User: What chemical problem does this site on the Hirschia response regulator receiver protein pose for a nanobody?

Expert: It mixes aromatic rings, acidic and basic side chains, and strand backbone. A binder has to cover the greasy parts without burying charges or hydrogen-bonding groups unpartnered. All structures and binding effects here are computed estimates, untested by experiment.

User: The target is: MIEKFEAPKRDPKNQQLLIYSENIELVRMQRDMLKPYGVRNIVSATSPDEMMEQSAVHSMGTILVNGSSRVDPRKIISALRNEEKVRDPFAQVFFVTGSSSAQLINMIVRSGYDGILCLPFSRARLWKTIERMSETQRQFVRVGDYFGPDRRTAPAATPPKTEERRKEELLKKMGQQSQKAG

The starting nanobody, our first template, is: QVQLVESGGGLVQAGGSLRLSCAASGRTFSIKTMGWFRQAPGKEREFVAAIIVSVGATYYADSVKGRFTISRDNAKNTVYLQMNSLKPEDTAVYYCAASPRGRYLQLPERYDYWGQGTQVTVSS

Predicted starting complex, target first:
């Protein structure tokens, strides 16, 4: 049985936002980047356990997951999509990375993240990405053990000629559901 | 425990609109999902729409998607069904239902609480 959901839209400034990173400097930087835009509710976590504790207590609207070599991004998103572990499994979850190989982007797209942000980025780009997706109608599906954004209808890319083209195609798939603010 | 009261039904011409309301009272803190079902004479009860009340995520039957909108007023413990572009095939008794569960929302057996129903009649 396939269940299809329309995820709720978010108020970009009033939603609860969580920043997760094992690197406290990234947490501070990203919090500071959002302050000028009037984001009122930001919490942070420096471990997966803390992230899950915050997500069980608060209904998260947006989660920024900073990648690390220590924690599998697939395990993180699987936990955040588990309705028995979090208050809101429809949070818009962005994977933040300094590494942007096509292999990583493909794994992130298929794992259930709403979007990906490649470092370095400006505060304007960070805010626009969050704002645009918060106002977008997102479609979620439950199919077998998967729960998350509906990625199953994405068109197959033509055979990629370069790593750069492959990355562009994967980012477009994510952008079709959360296109940058207009 | 939980009581559900529907309102807003009536007679409307094809192409018209109606808005149904379902007010919940009692021990509503246990309710995770509220939904609408409908039953035409001689037919089985069929799923129309559901909302996960804590987060606002919605689910629609294919036959009504794009025409009907389910929504919630948290302050009033009330769920609404805005029905646009009504067709004679939409004629039925509409039932509000509530469940402590968040899965298999189209199955009537997943819902523990039911309203008494409100008639919607769409004339051609």
């Amino acid at each position: 049985m396939i269940e299809k959901f329309e995820a709720p839209k978010r108020d970009p400034k009033n939603q609860q936002l969580l920043i997760y990173s094992e690197n406290i400097e990234l947490v501070r930087m990203q919090r500071d980047m959002l302050k000028p835009y009037g984001v009122r509710n930001i919490v942070s976590a420096t471990s997966p356990d803390e992230m899950m504790e915050q997500s069980a207590v608060h209904s998260m609207g947006t989660i920024l997951v900073n990648g690390s070599s220590r924690v599998d991004p697939r395990k993180i998103i699987s936990a955040l999509r588990n309705e028995e572990k979090v208050r809101d499994p429809f949070a818009q979850v962005f994977f933040v990375t300094g590494s942007s190989s096509a292999q990583l982007i493909n794994m992130i797209v298929r794992s259930g993240y709403d979007g990906i942000l490649c470092l370095p980025f400006s505060r304007a780009r960070l805010w626009k990405t969050i704002e645009r997706m918060s106002e977008t109608q997102r479609q979620f599906v439950r199919v077998g053990d998967y729960f998350g954004p509906d990625r199953r209808t994405a068109p197959a890319a033509t055979p990629p000629k370069t790593e750069e083209r492959r990355k562009e195609e994967l980012l477009k798939k994510m952008g079709q559901q959360s296109q940058k603010a207009g | 425990q939980v009581q559900l009261v529907e309102s807003g039904g009536g007679l409307v011409q094809a192409g018209g609109s109606l808005r149904l309301s379902c007010a919940a009272s009692g021990r509503t803190f246990s309710i995770k999902t509220m939904g609408w079902f409908r039953q035409a004479p001689g037919k089985e009860r069929e799923f129309v729409a559901a909302i996960i009340v804590s987060v606002g995520a919605t689910y629609y039957a294919d036959s009504v998607k794009g025409r009907f909108t389910i929504s919630r007023d948290n302050a009033k413990n009330t769920v609404y069904l805005q029905m646009n572009s009504l067709k004679p095939e939409d004629t039925a008794v509409y039932y509000c239902a509530a469940s402590p569960r968040g899965r298999y929302l189209q199955l009537p057996e997943r819902y523990d609480y039911w309203g008494q129903g409100t008639q919607v009649t769409v004339s051609s």

Numbering runs sequentially along each chain, with no antibody scheme. Is the binder replacement L107Y harmful or helpful?

Expert: Very harmful, the predictions say. L107 in CDR3 rests against the target's M1. The tyrosine candidate has no reliable pose, so a poor fit for the larger ring is only an inference.

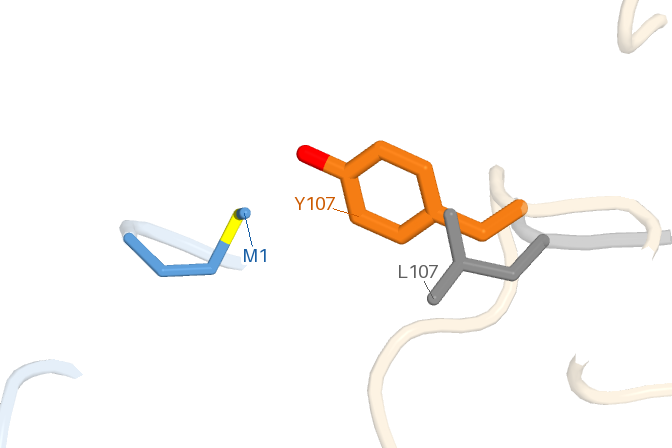
L107Y beside target M1, with the old side chain gray, the new one orange and target residues blue. Only one of the repeated predictions is pictured each time, with dashes for its possible hydrogen bonds; the text counts only contacts that most of the models share.

User: After Y59E/Q106H, does the nanobody bind more or less tightly?

Expert: Less tightly, in the model. Y59 in CDR2 lies against target E3 and K4, and Q106 in CDR3 against M1. Trading a ring for an acid near E3 may hurt, but the pose is uncertain and neither replacement is isolated.

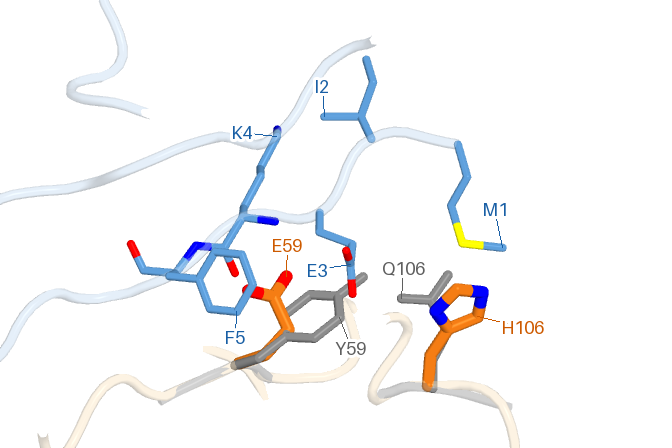
Y59E/Q106H laid onto the template's pose, near target M1, E3 and K4.

User: Could V55A boost binding?

Expert: No, a large drop is predicted, with no dependable pose. V55 in CDR2 nestles against target D88 and F90, and alanine probably leaves that space underfilled.

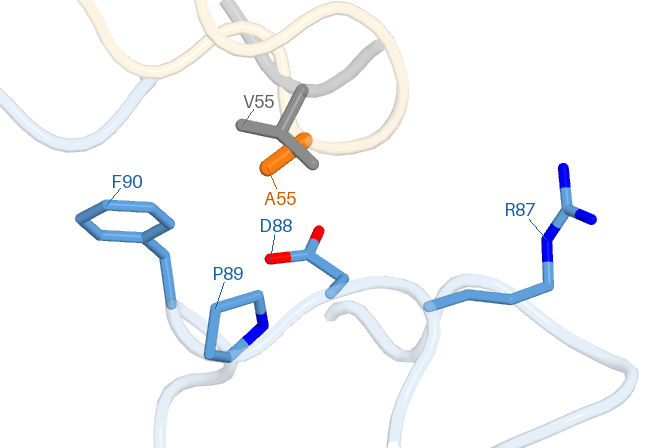
V55A near target D88 and F90.

User: Does Y104H reduce affinity?

Expert: No, predicted affinity is about level, and the template stays. Histidine keeps this CDR3 position's backbone hydrogen bond to target E3, while both it and binder L107 lose contact with M1. That packing therefore seems dispensable here.

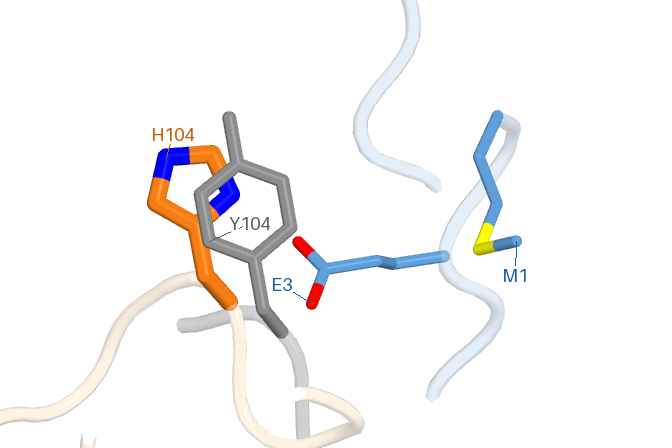
Y104H with target M1 and E3.

User: With R103E, does the binder become less sticky?

Expert: Yes, it is modelled as less sticky. R103 in CDR3 forms a salt bridge with target E83 and leans on R142 despite their like charges. Glutamate might suit R142 but would repel E83. No firm pose emerges, though the result suggests that E83 matters more.

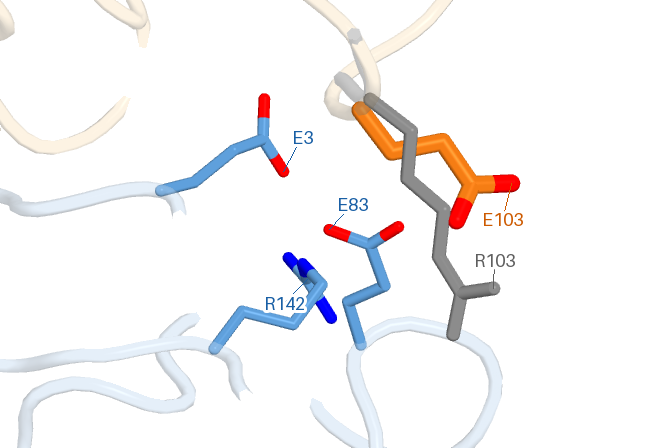
R103E among target E3, E83 and R142.

User: How would you categorise A57N/T58L?

Expert: Strongly affinity-reducing, by prediction. In CDR2, A57 sits on target F90, and T58 pairs backbone to backbone with E6. Larger side chains may crowd this close approach, but without a trustworthy pose or separate candidates, neither can be blamed.

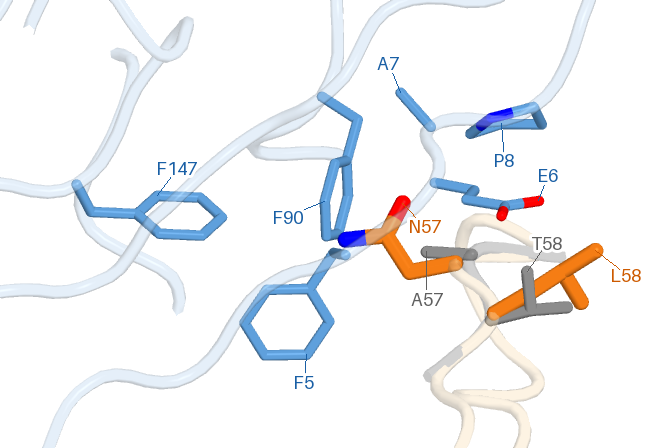
A57N/T58L laid onto the template's pose, near target E6 and F90.

User: Does Y104G/L105Q help or harm?

Expert: It is predicted to do great harm and leaves the pose unresolved. Both original residues hydrogen-bond to target E3 through their backbones. Since histidine is tolerated at 104, glycine's flexibility or the loss of leucine at 105 may unsettle the loop.

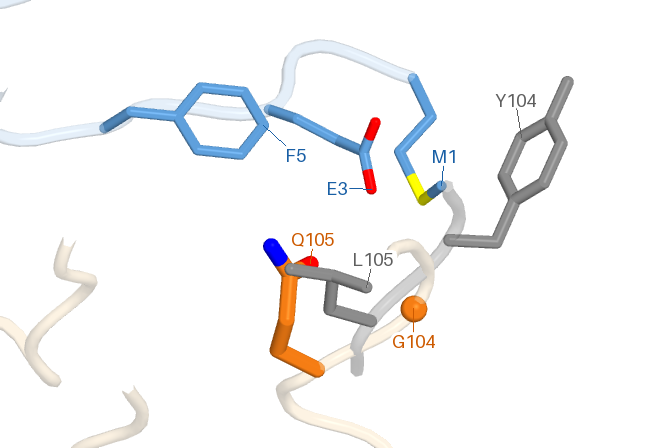
Y104G/L105Q near target M1, E3 and F5.

User: Is binding tighter or weaker after V55N/G56D?

Expert: Much weaker, as computed, with no settled pose. Asparagine puts a polar group where valine meets target F90. Aspartate adds bulk and charge where G56 only grazes target E6 and P8. Either could be responsible.

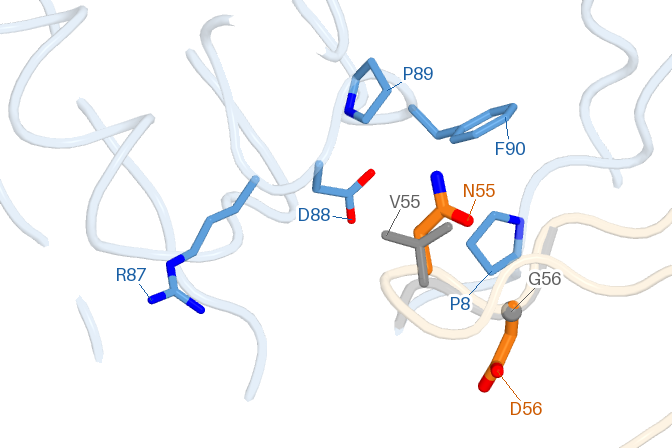
V55N/G56D laid onto the template's pose, near target P8, D88 and F90.

User: Could G56H/A57I strengthen binding?

Expert: No, expected binding falls sharply. Two tiny residues, near target P8 and F90 respectively, become bulky together. Crowding is plausible, though the model cannot place this candidate with confidence.

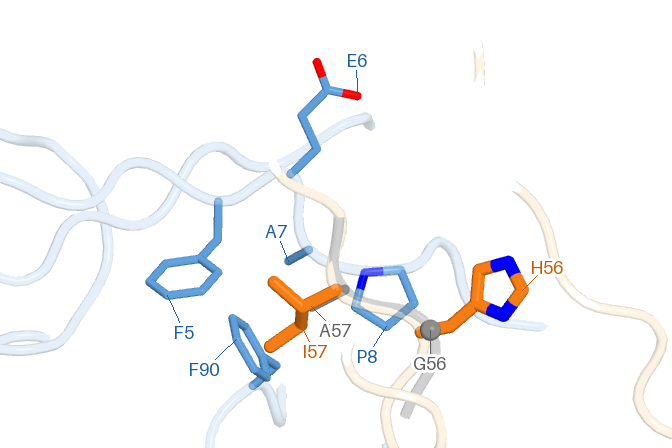
G56H/A57I laid onto the template's pose, near target E6, P8 and F90.

User: Does V55L lower affinity?

Expert: Yes, predicted affinity falls, though less than with alanine, and the pose is unclear. Leucine remains greasy, so the spot by target D88 and F90 seems to select for shape too.

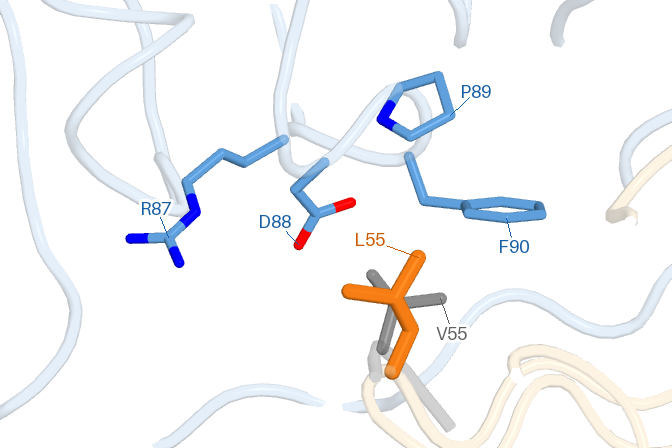
V55L beside target D88 and F90.

User: Is the binder less sticky with V55R?

Expert: Yes, far less in the prediction. Arginine could in principle pair with target D88, but no convincing pose appears. Taken together, the replacements here suggest a snug space suited to compact, branched valine.

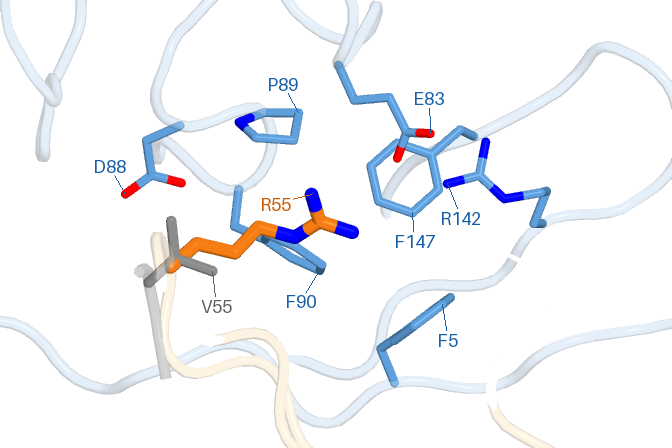
V55R laid onto the template's pose, near target E83, D88 and F90.

User: Which category does G102R fall into?

Expert: Affinity-enhancing, as modelled, so it becomes the template. G102 in CDR3 has no steady target contact, whereas arginine reaches over to lie against E83. Added contact and a positive charge near an acid probably both help.

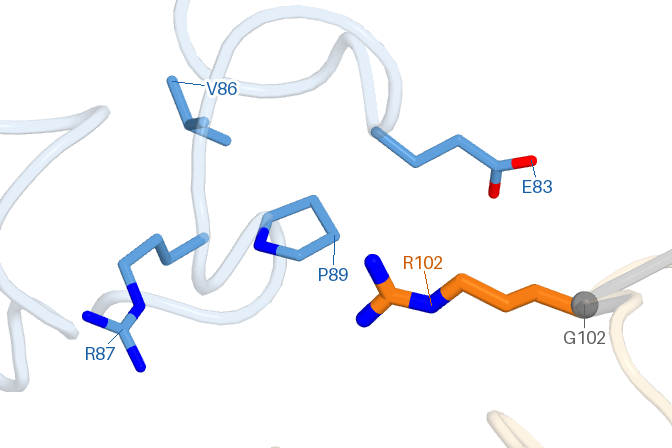
G102R with target E83, V86 and R87.

User: Is G56A harmful or helpful on this template?

Expert: Harmful, according to the model. Glycine brushes target E6 and P8, and alanine brushes only P8. Such faint contacts explain little, but the loop may need a backbone shape that glycine adopts most easily.

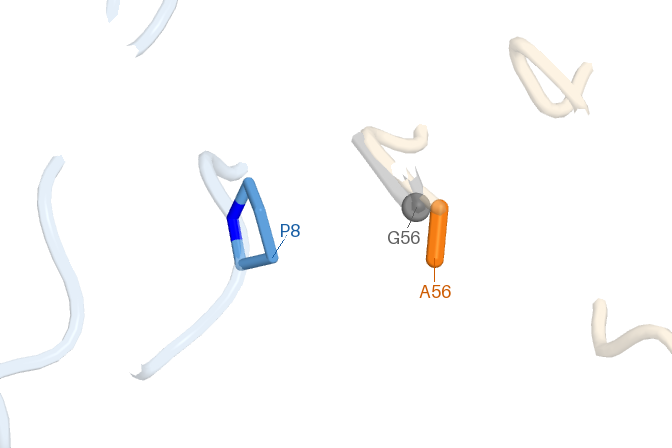
G56A next to target P8.

User: After I52V, is the hold tighter or looser?

Expert: Looser, by prediction, with an uncertain pose. I52 in CDR2 touches both target rings, F5 and F90, and removing a methyl group probably weakens that hydrophobic packing.

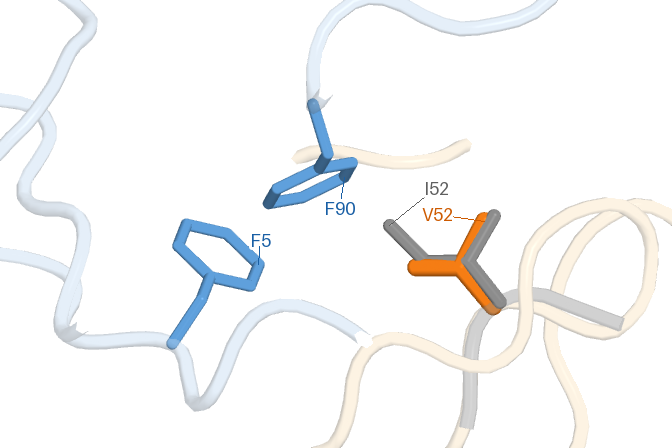
I52V facing target F5 and F90.

User: Could S54E/T58V boost binding?

Expert: Yes, predicted binding rises, and this is the new template. S54 in CDR2 hardly reaches target R87, while glutamate forms a salt bridge with it. V58 keeps the backbone bond to E6 and also packs against that residue. Elsewhere, binder Y59 gains contact with F5, and R103 recovers its E83 salt bridge as R102 loses its packing there. This candidate alone cannot divide the credit.

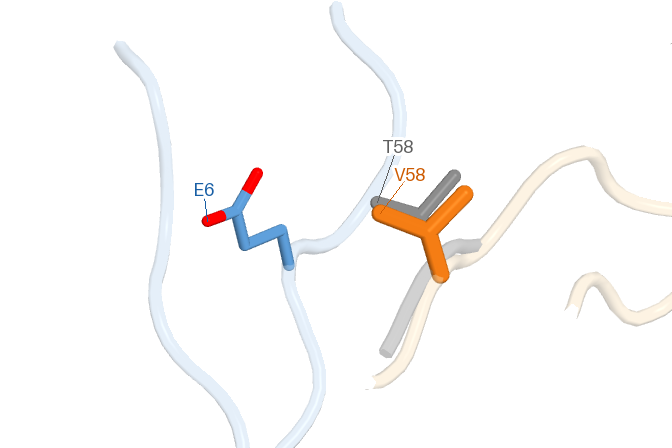
T58V, one of the two replacements, beside target E6.

User: Does I52F reduce affinity?

Expert: No, it raises computed affinity and is carried forward. Phenylalanine meets the same target F5 and F90, probably covering them more fully, consistent with the smaller valine doing worse. Binder R102 also returns to E83 and hydrogen-bonds to its backbone.

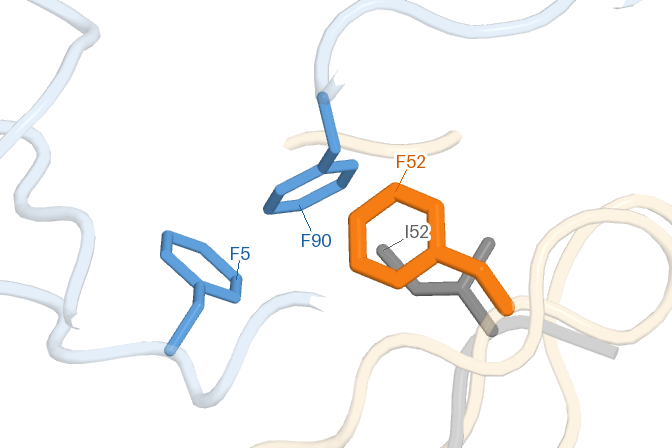
I52F facing target F5 and F90.

User: With V58T, does the binder become less sticky?

Expert: Yes, in the model, so valine stays. Threonine retains the backbone bond to target E6 but loses the packing against it. The two side chains are similar in size, which suggests that a methyl suits this spot better than a hydroxyl.

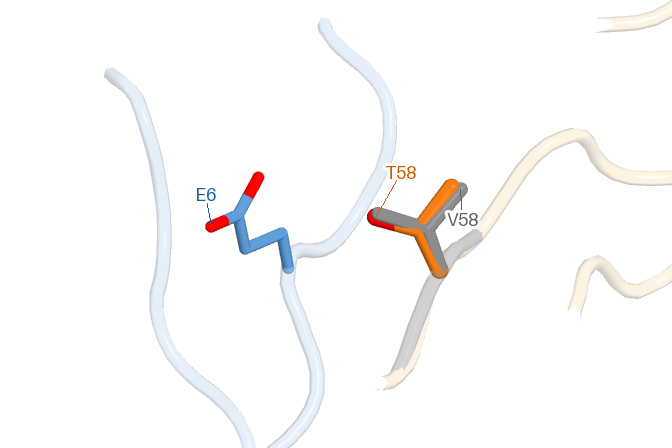
V58T beside target E6.

User: Which design is best overall?

Expert: The one carrying I52F/S54E/T58V/G102R. It is predicted to bind far better than the starting nanobody, with moderate confidence in its interface.

Its sequence is: QVQLVESGGGLVQAGGSLRLSCAASGRTFSIKTMGWFRQAPGKEREFVAAIFVEVGAVYYADSVKGRFTISRDNAKNTVYLQMNSLKPEDTAVYYCAASPRRRYLQLPERYDYWGQGTQVTVSS

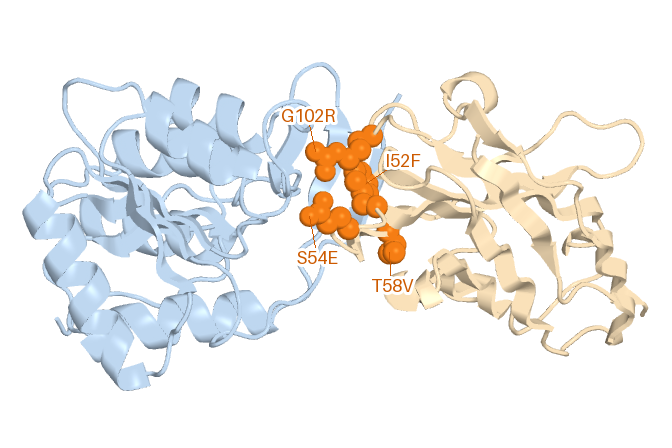
The final complex, with the target pale blue, the binder pale orange and the changed side chains as orange spheres.

User: What does this target want from a binder?

Expert: The predictions favor a closely fitted hydrophobic CDR2: an aromatic ring at 52 against target F5 and F90, valine at 55 against P8, D88 and F90, and glycine at 56. They favor valine at 58, packing on target E6 while its backbone bonds there. A57 and Y59 look worth keeping, though they are only changed in pairs.

Around that core, they favor arginines at binder 102 and 103 facing target E83, with backbone bonds from 104 and 105 to E3. Position 104 accepts tyrosine or histidine. Glutamate at 54 pairs with target R87, although its separate benefit is unknown.

They disfavor shrinking 52, resizing or charging 55, adding bulk at 56, putting an acid at 103 and placing tyrosine at 107.